# Side-chain edits in a minibinder against a bacterial cytochrome c

The site on this cytochrome c from Pseudomonadota posed a problem of mixed chemistry. It combined prolines and aromatic rings, which offer nonpolar surface, with arginines, histidines and exposed backbone, which need polar partners or water. Much of it lay in loops, whose uneven contours a 91-residue minibinder had to follow. All structures and outcomes here were computed, and none was checked by experiment.

Target sequence: MKHLTLKVAPILALCVATAHASTPSLTAGRTLYREHCMSCHRADGRGGVHFSHSVSADLRAPGLERTYRHQDALIERAILLGRDQDDAMLNPPMPHWAGRLDRRQVRDVVAYLHTLRADRR

Starting binder sequence: MTIAENIKRTIKFIEDVLKNPEKLSEEEKEALINVLKHMKADVSPDGYYATSNGYGLDSDGKKEPVDEEELKELKSKLSELIDELEAVLKS

Predicted complex (target, then binder):
Amino acid sequence: MKHLTLKVAPILALCVATAHASTPSLTAGRTLYREHCMSCHRADGRGGVHFSHSVSADLRAPGLERTYRHQDALIERAILLGRDQDDAMLNPPMPHWAGRLDRRQVRDVVAYLHTLRADRR
Amino acid sequence: MTIAENIKRTIKFIEDVLKNPEKLSEEEKEALINVLKHMKADVSPDGYYATSNGYGLDSDGKKEPVDEEELKELKSKLSELIDELEAVLKS
Repeated sequence: MKHLTLKVAPILALCVATAHASTPSLTAGRTLYREHCMSCHRADGRGGVHFSHSVSADLRAPGLERTYRHQDALIERAILLGRDQDDAMLNPPMPHWAGRLDRRQVRDVVAYLHTLRADRR
Repeated sequence: MTIAENIKRTIKFIEDVLKNPEKLSEEEKEALINVLKHMKADVSPDGYYATSNGYGLDSDGKKEPVDEEELKELKSKLSELIDELEAVLKS
């Protein structure tokens, strides 16, 4: 029997961290929305839950998209840091989600929010 | 709005709810219990008011000076009100 040992040196993968914003998961976004957001913004995102003088915002497209200038990063900032499209702080009782949801989870929620549409008038 | 102004508005929100807690629906109570959990985290030593910024921001995103004694007093008051409302909601 001939001993043929082929040892191929591993080719260094030059796959740089293509840091994917991997495609957001609508399934994960829906689960997170129902777990964390639905109690205040309702299942369809329409908001309108009153707490004293505060009212939960309507999160439905296309209004949400227009308010945040079609920039998902601004919606993510609003969720993470409580800063609206003009860098003003959102009013209580909207929580600040930094440290509780990571950026991937927030991207999944935002992708799900885009699927919530206001009814025709 | 600054960090201190945000805490003051949050204090007022809880005070207003505490004026008439019996007017809360079951849906509203459930939502508030979740909100209070997050507000507790915000006032903690590692929370939003301590770690996201240690400083307030003005409307153009610049840091503003923070009166640390005022901030400490505001956090303490907010923490007390969170506990009070939580007790009311869970009674």

Each design was made from, and compared with, the best one so far, called the parent. Edits always refer to the binder.

## Design 1: F13E + E28S

F13E + E28S was predicted to improve binding. In the binder's first helix, Phe13 had rested on target Phe51, Pro92 and Pro93, whereas Glu13 hydrogen-bonded to the backbone of target Ser52 and His53. In the second helix, Glu28 had leaned on target His50; the shorter Ser28 hydrogen-bonded to its backbone and touched Phe51. Both edits were carried forward, although their contributions could not be separated.

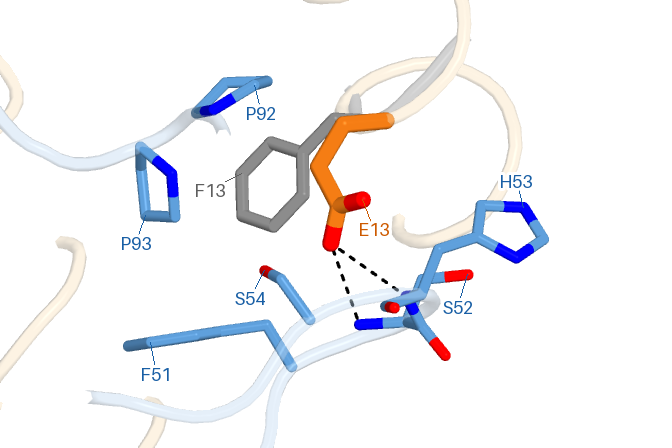
F13E with target Phe51, Ser52, His53, Ser54, Pro92 and Pro93; in close-ups the old side chain is gray, the new one orange and the target's residues blue. Each close-up shows one of several predicted models, with close polar atoms joined by dashes; the discussion ignores those that don't recur across predictions.

## Design 2: Y48R

With Y48R, predicted affinity was lower. Tyr48, in a binder loop, had hydrogen-bonded to the backbone of target Leu81 and packed against Leu81, Met89 and His96. Arginine engaged only His96, through packing and a hydrogen bond, which probably did not repay the loss of the ring's broader footprint. The parent was kept.

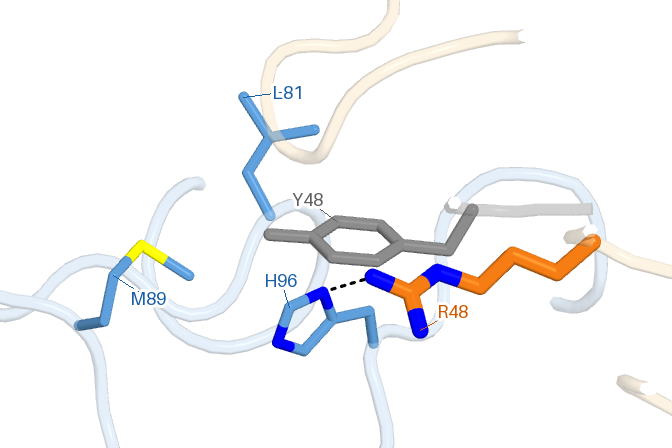
Y48R with target Leu81, Met89 and His96.

## Design 3: A31L

The modelled interface deteriorated with A31L, and the edit was dropped. Ala31, in the second helix, had fitted against target Cys40 and Phe51. Leucine met Ser39 and Val49 instead, and binder Glu27 lost touch with Val49. The space seemed better suited to a methyl group than to a branched chain.

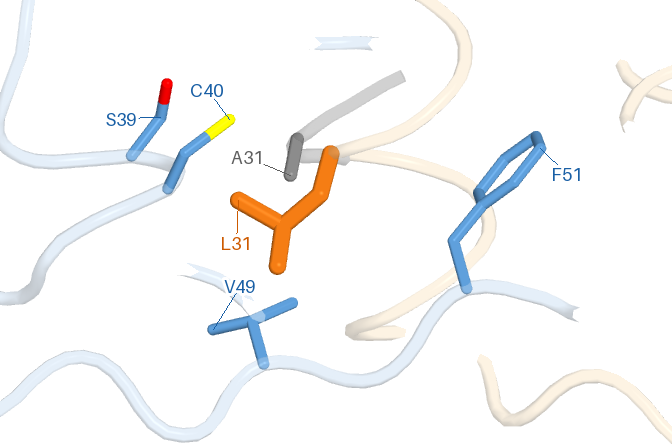
A31L with target Ser39, Cys40, Val49 and Phe51.

## Design 4: V17T + L32R

V17T + L32R left predicted affinity essentially unchanged. Val17, in the first helix, had only grazed target Ser52, and threonine added a hydrogen bond to it. In the second helix, Arg32 kept the leucine's contact with target Phe51 but not with Pro93, while binder Ser28 lost its bond to the target backbone. Gains and losses may have cancelled, and neither edit was retained.

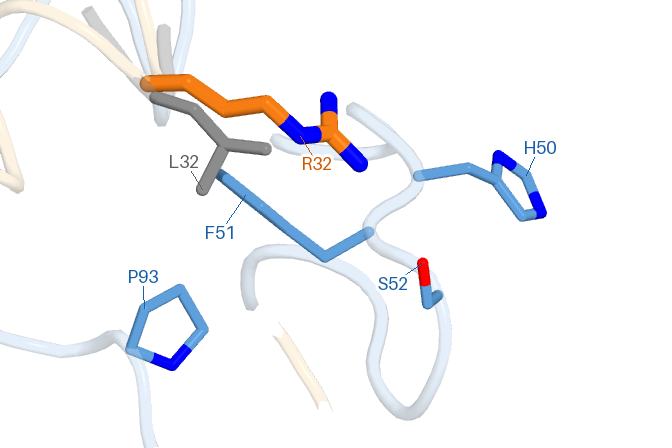
L32R with target His50, Phe51, Ser52 and Pro93.

## Design 5: V35G

V35G was expected to reduce affinity. Val35, in the second helix, had packed against target Pro95, but glycine made no lasting contact, and the backbone hydrogen bond from binder His38 to target Arg100 disappeared. Glycine both removes nonpolar surface and tends to loosen a helix, so either effect could have contributed. Valine stayed.

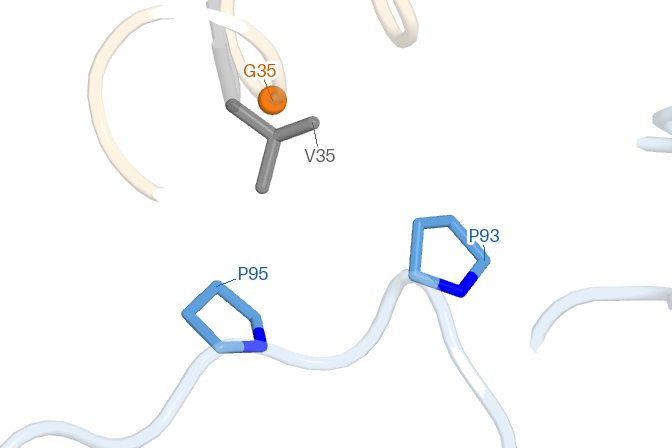
V35G with target Pro93 and Pro95.

## Design 6: E13R + Y48E

For E13R + Y48E, predicted affinity was far lower, and the pair was discarded. The edits reversed the charge of the residue bonded to the backbone of target Ser52 and His53, and put a carboxylate where a ring had met target Leu81, Met89 and His96. The complex could not be modelled reliably, so new contacts could not be assigned, nor the loss traced to either edit.

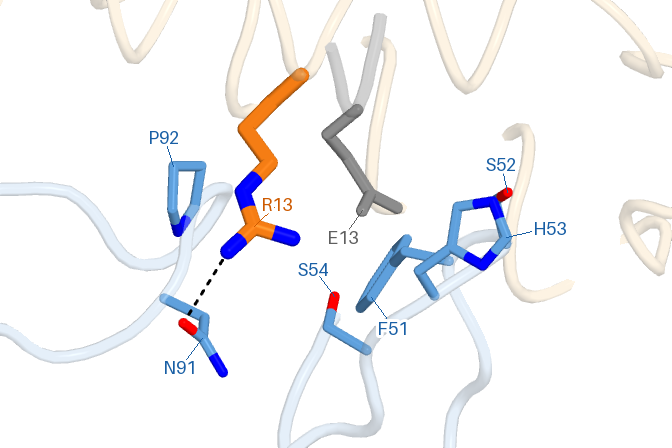
E13R with target Phe51, Ser52, His53, Ser54, Asn91 and Pro92.

## Design 7: N34F + H38F

The modelled interface improved with N34F + H38F, both in the second helix. Asn34 had hydrogen-bonded to target Ser39, whereas Phe34 packed against target His36 and Trp97. Phe38 lay where the histidine had, against target Pro95, Trp97 and Arg100. Nonpolar rings plausibly suited this ring-rich patch, although binder Glu13 also gained hydrogen bonds to target Ser54. The pair entered the parent together.

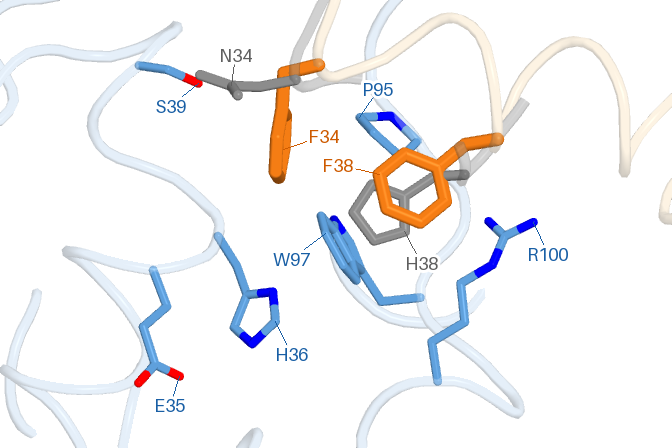
N34F + H38F with target Glu35, His36, Ser39, Pro95, Trp97 and Arg100.

## Design 8: E13F

E13F, a return to the starting residue, was expected to enhance affinity. The glutamate's hydrogen bonds to target Ser52, His53 and Ser54 gave way to packing on Phe51, Pro92 and Pro93. Binder Arg9 also gained contact with Pro92 and a bond to the backbone of target Leu90. Covering nonpolar rings was apparently worth more than the polar network, and Phe13 was adopted. This suggested that E28S had driven the gain in design 1, though it was never tested alone.

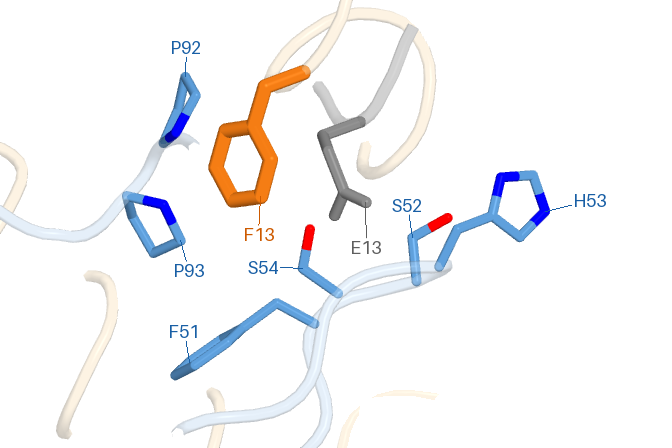
E13F with target Phe51, Ser52, His53, Ser54, Pro92 and Pro93.

## Design 9: M1K + A31K

M1K + A31K was predicted to impair binding severely. The binder's N-terminal residue moved from target Met89 to Asp87. Lys31 hydrogen-bonded to the backbone of target Ser39 and touched Val49 and Phe51 but, like leucine earlier, lost Cys40, while binder Glu27 again parted from Val49. Crowding at position 31 was a plausible cause, although M1K may have shared in the loss. Both edits were set aside.

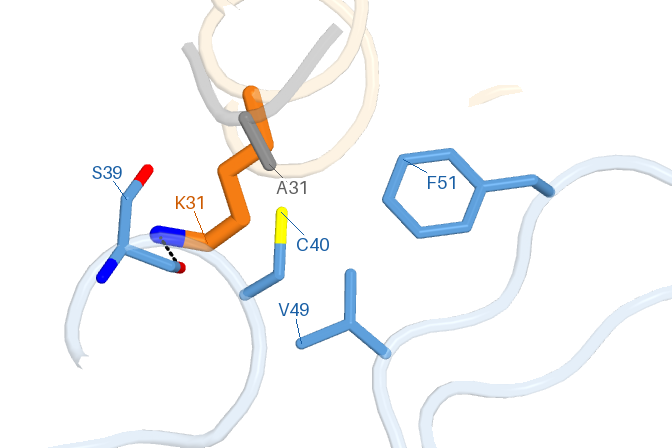
A31K with target Ser39, Cys40, Val49 and Phe51.

## Design 10: F13L + D60Y

Predicted affinity fell with F13L + D60Y, so the parent stood. Leu13 still reached target Phe51, Pro92 and Pro93, though with a smaller side chain. Asp60, in a binder loop, had formed a salt bridge with target Arg83, which tyrosine exchanged for packing on Leu81. Either the lost charge pair or the missing ring at position 13 could have been responsible.

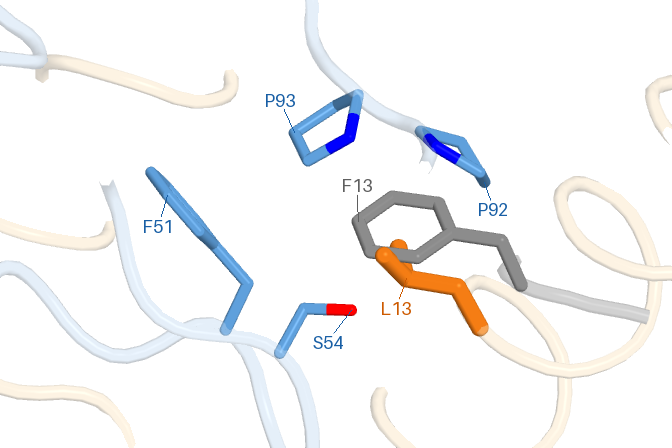
F13L with target Phe51, Ser54, Pro92 and Pro93.

## Design 11: E27D + D42Q

Under E27D + D42Q, the modelled interface deteriorated sharply. Near the start of the second helix, Asp27 preserved the glutamate's salt bridge to target Arg42 but no longer touched Val49. At the far end, Asp42 had paired with target Arg100 and hydrogen-bonded to His96, and the neutral glutamine held neither. The contacts pointed more to D42Q, but the edits were not separated, and neither was kept.

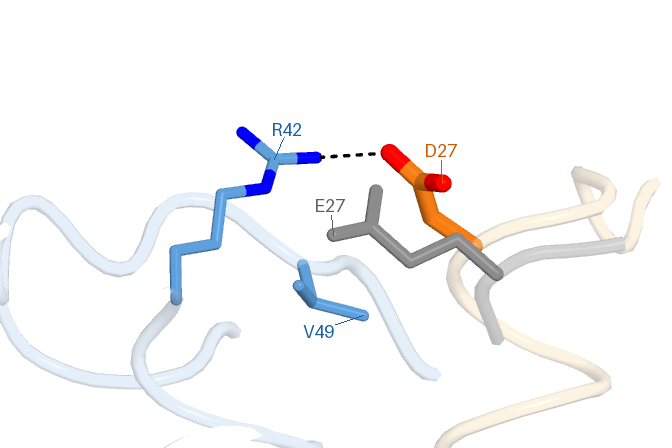
E27D with target Arg42 and Val49.

## Design 12: F34A

F34A was predicted to impair binding and was not pursued. Phe34 had lain against target His36, whereas alanine merely brushed Ser39. This single edit indicated that the ring at position 34 contributed in its own right, probably by covering surface beyond the reach of a methyl group.

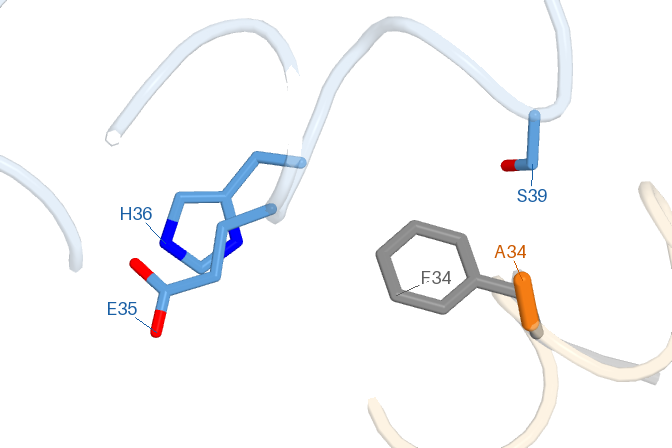
F34A with target Glu35, His36 and Ser39.

## Design 13: Y48R

When Y48R was made in the current parent, predicted affinity was higher. Here Tyr48 touched only target His96, having lost the Leu81 and Met89 contacts it held when design 2 was made. Arginine kept the His96 packing and added a hydrogen bond, while binder Asp42 gave up its own bond to that histidine. The opposite outcomes probably reflected how little the tyrosine now had to lose. Arg48 was carried forward.

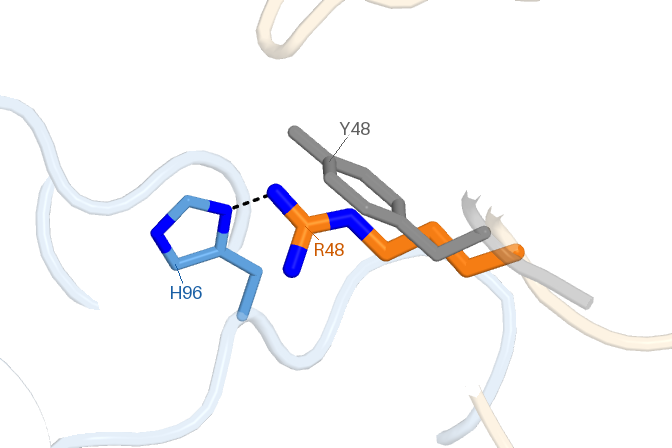
Y48R with target His96.

## Design 14: E27F

E27F was expected to reduce affinity greatly. Glu27 had formed a salt bridge with target Arg42 and packed against Val49. No trustworthy binding arrangement emerged for the variant, so the ring's contacts were unknown. Replacing the arginine's charge partner with a bulky nonpolar group was a likely cause, and glutamate remained.

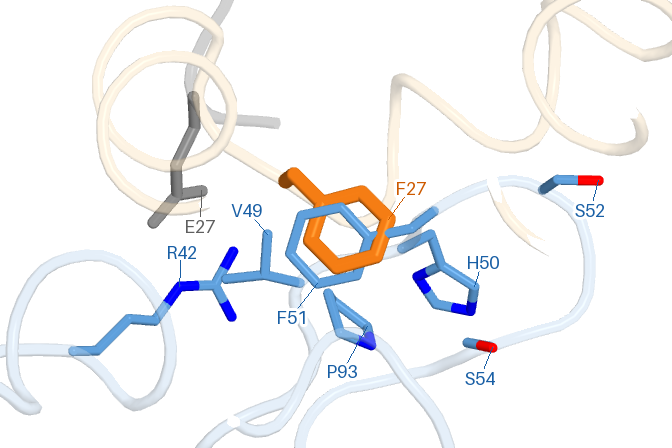
E27F, overlaid on the parent's pose, with target Arg42, Val49, His50, Phe51, Ser52, Ser54 and Pro93.

## Design 15: R9Y

R9Y gave a poorer modelled interface and was rejected. From the first helix, Arg9 had hydrogen-bonded to target Asn91 and the Leu90 backbone while lying against Pro92. Tyrosine made neither bond and scarcely reached the proline. A long, flexible hydrogen-bond donor appeared to suit this target loop better than a rigid ring.

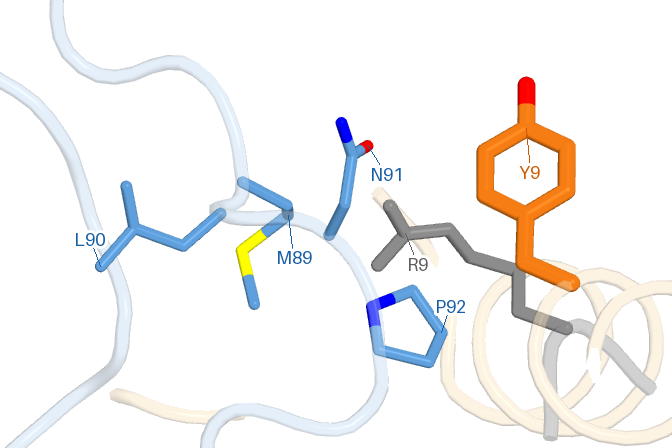
R9Y with target Met89, Leu90, Asn91 and Pro92.

## Design 16: F13L + D60F

With F13L + D60F, predicted affinity dropped steeply. Of the phenylalanine's partners, target Phe51, Pro92 and Pro93, Leu13 retained only Pro93. Phe60 traded the salt bridge to target Arg83 for contact with Leu81, and binder Ser28 and Val35 lost packing as well. The pattern resembled design 10, and again neither edit could be singled out. The parent was unchanged.

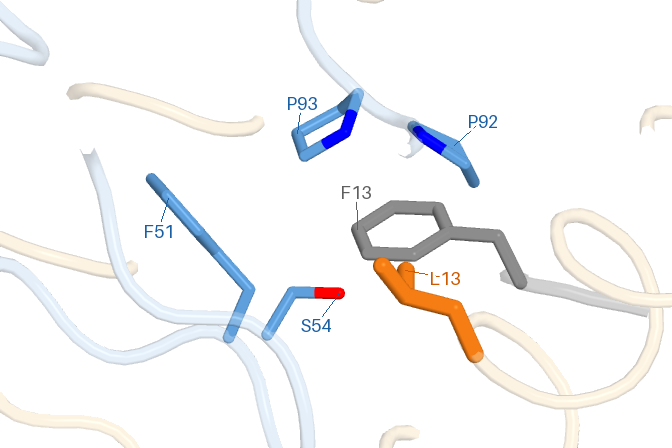
F13L with target Phe51, Ser54, Pro92 and Pro93.

## Design 17: V17F

V17F was predicted to impair binding markedly, and valine was retained. Val17 had lain just within reach of target Phe51 and Ser52. Phenylalanine packed on Ser52, while binder Ser28 lost contact with Phe51. Crowding was possible, since the valine-sized threonine had been tolerated in design 4, but these small contact changes did not explain so large a loss.

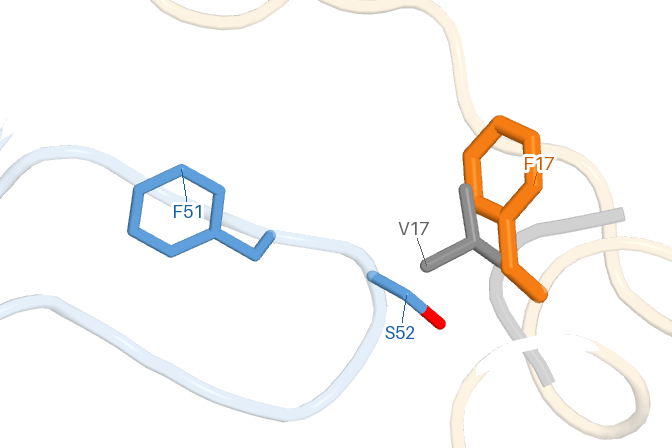
V17F with target Phe51 and Ser52.

## Design 18: S59W

For S59W, predicted affinity was lower. Ser59, in a binder loop, had touched only target Met89. Tryptophan spread across Leu81, Gly82, Arg83, Met89 and His96 and formed hydrogen bonds with Leu81 and His96, while binder Phe34 lost contact with target Ser39. The contacts did not account for the outcome, and serine was kept despite its smaller footprint.

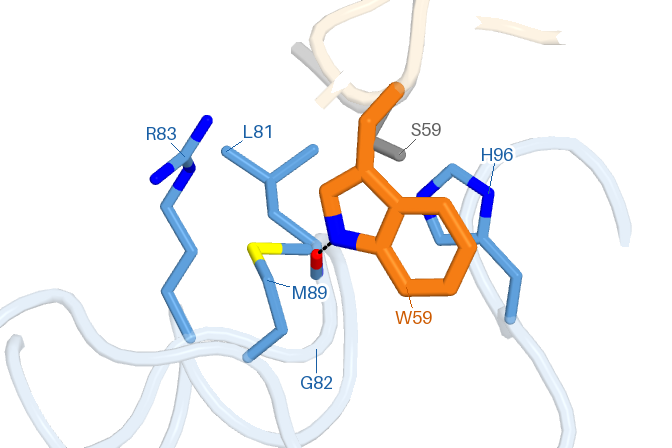
S59W with target Leu81, Gly82, Arg83, Met89 and His96.

## Design 19: F34Y

F34Y had no appreciable effect on predicted affinity. Tyrosine kept the packing on target His36, lost that on Ser39, and hydrogen-bonded to His36 and the Glu35 backbone. The new bonds may only have offset the cost of taking a hydroxyl out of water. Phe34 stayed in place.

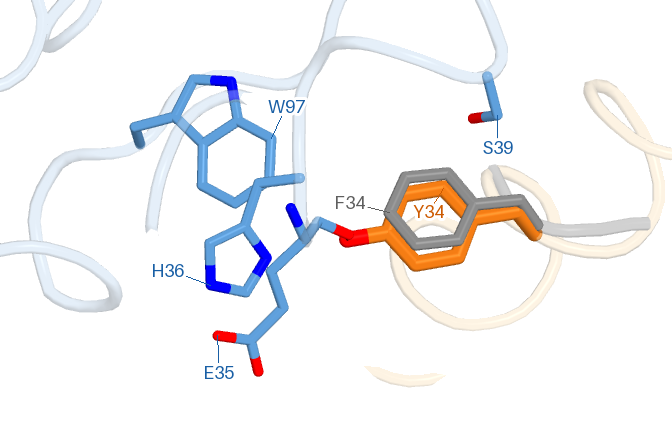
F34Y with target Glu35, His36, Ser39 and Trp97.

## The resulting binder

Design 13 was the best overall. It differed from the start by E28S + N34F + H38F + Y48R, and its interface, modelled with confidence, was predicted to be far better.

Final binder sequence: MTIAENIKRTIKFIEDVLKNPEKLSEESKEALIFVLKFMKADVSPDGRYATSNGYGLDSDGKKEPVDEEELKELKSKLSELIDELEAVLKS

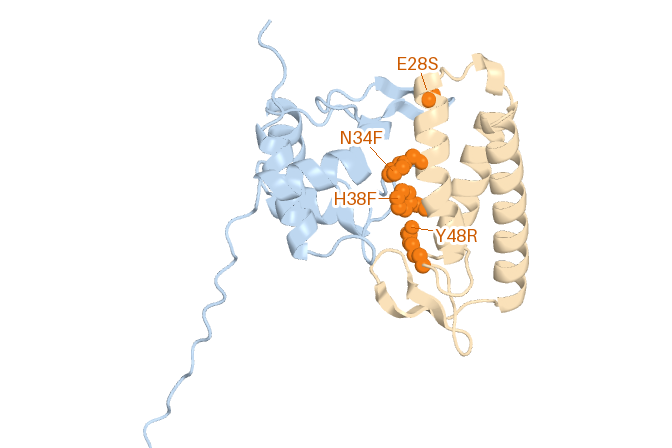
The final complex, with the target pale blue, the binder pale orange and the side chains that differ from the start shown as orange spheres.

## What the target wants from a binder

The predictions favored nonpolar cover for the target's rings. Binder Phe13 lay over target Phe51, Pro92 and Pro93, supported by Leu32, Val35 and Met39. Position 34 needed a ring against target His36, with phenylalanine and tyrosine about equal, while Phe38, tested only alongside Phe34, met Trp97 and Arg100. Small side chains were preferred near target Phe51: alanine at 31 and, less certainly, serine at 28, bonded to the His50 backbone.

Around this core, the models favored acids at binder positions 27, 42 and 60, facing target Arg42, Arg100 and Arg83, although only Glu27 was edited alone. Arg9 suited the target loop at Leu90 and Asn91. Arg48 suited target His96, but only in a parent where tyrosine had already lost its wider contacts.

The predictions argued against removing those charges, placing glycine at 35, or adding bulk at 17, 31 or 59. Extra contacts or hydrogen bonds were not enough to raise predicted affinity, which appeared to depend more on matching each side chain's size and chemistry to the patch it faced.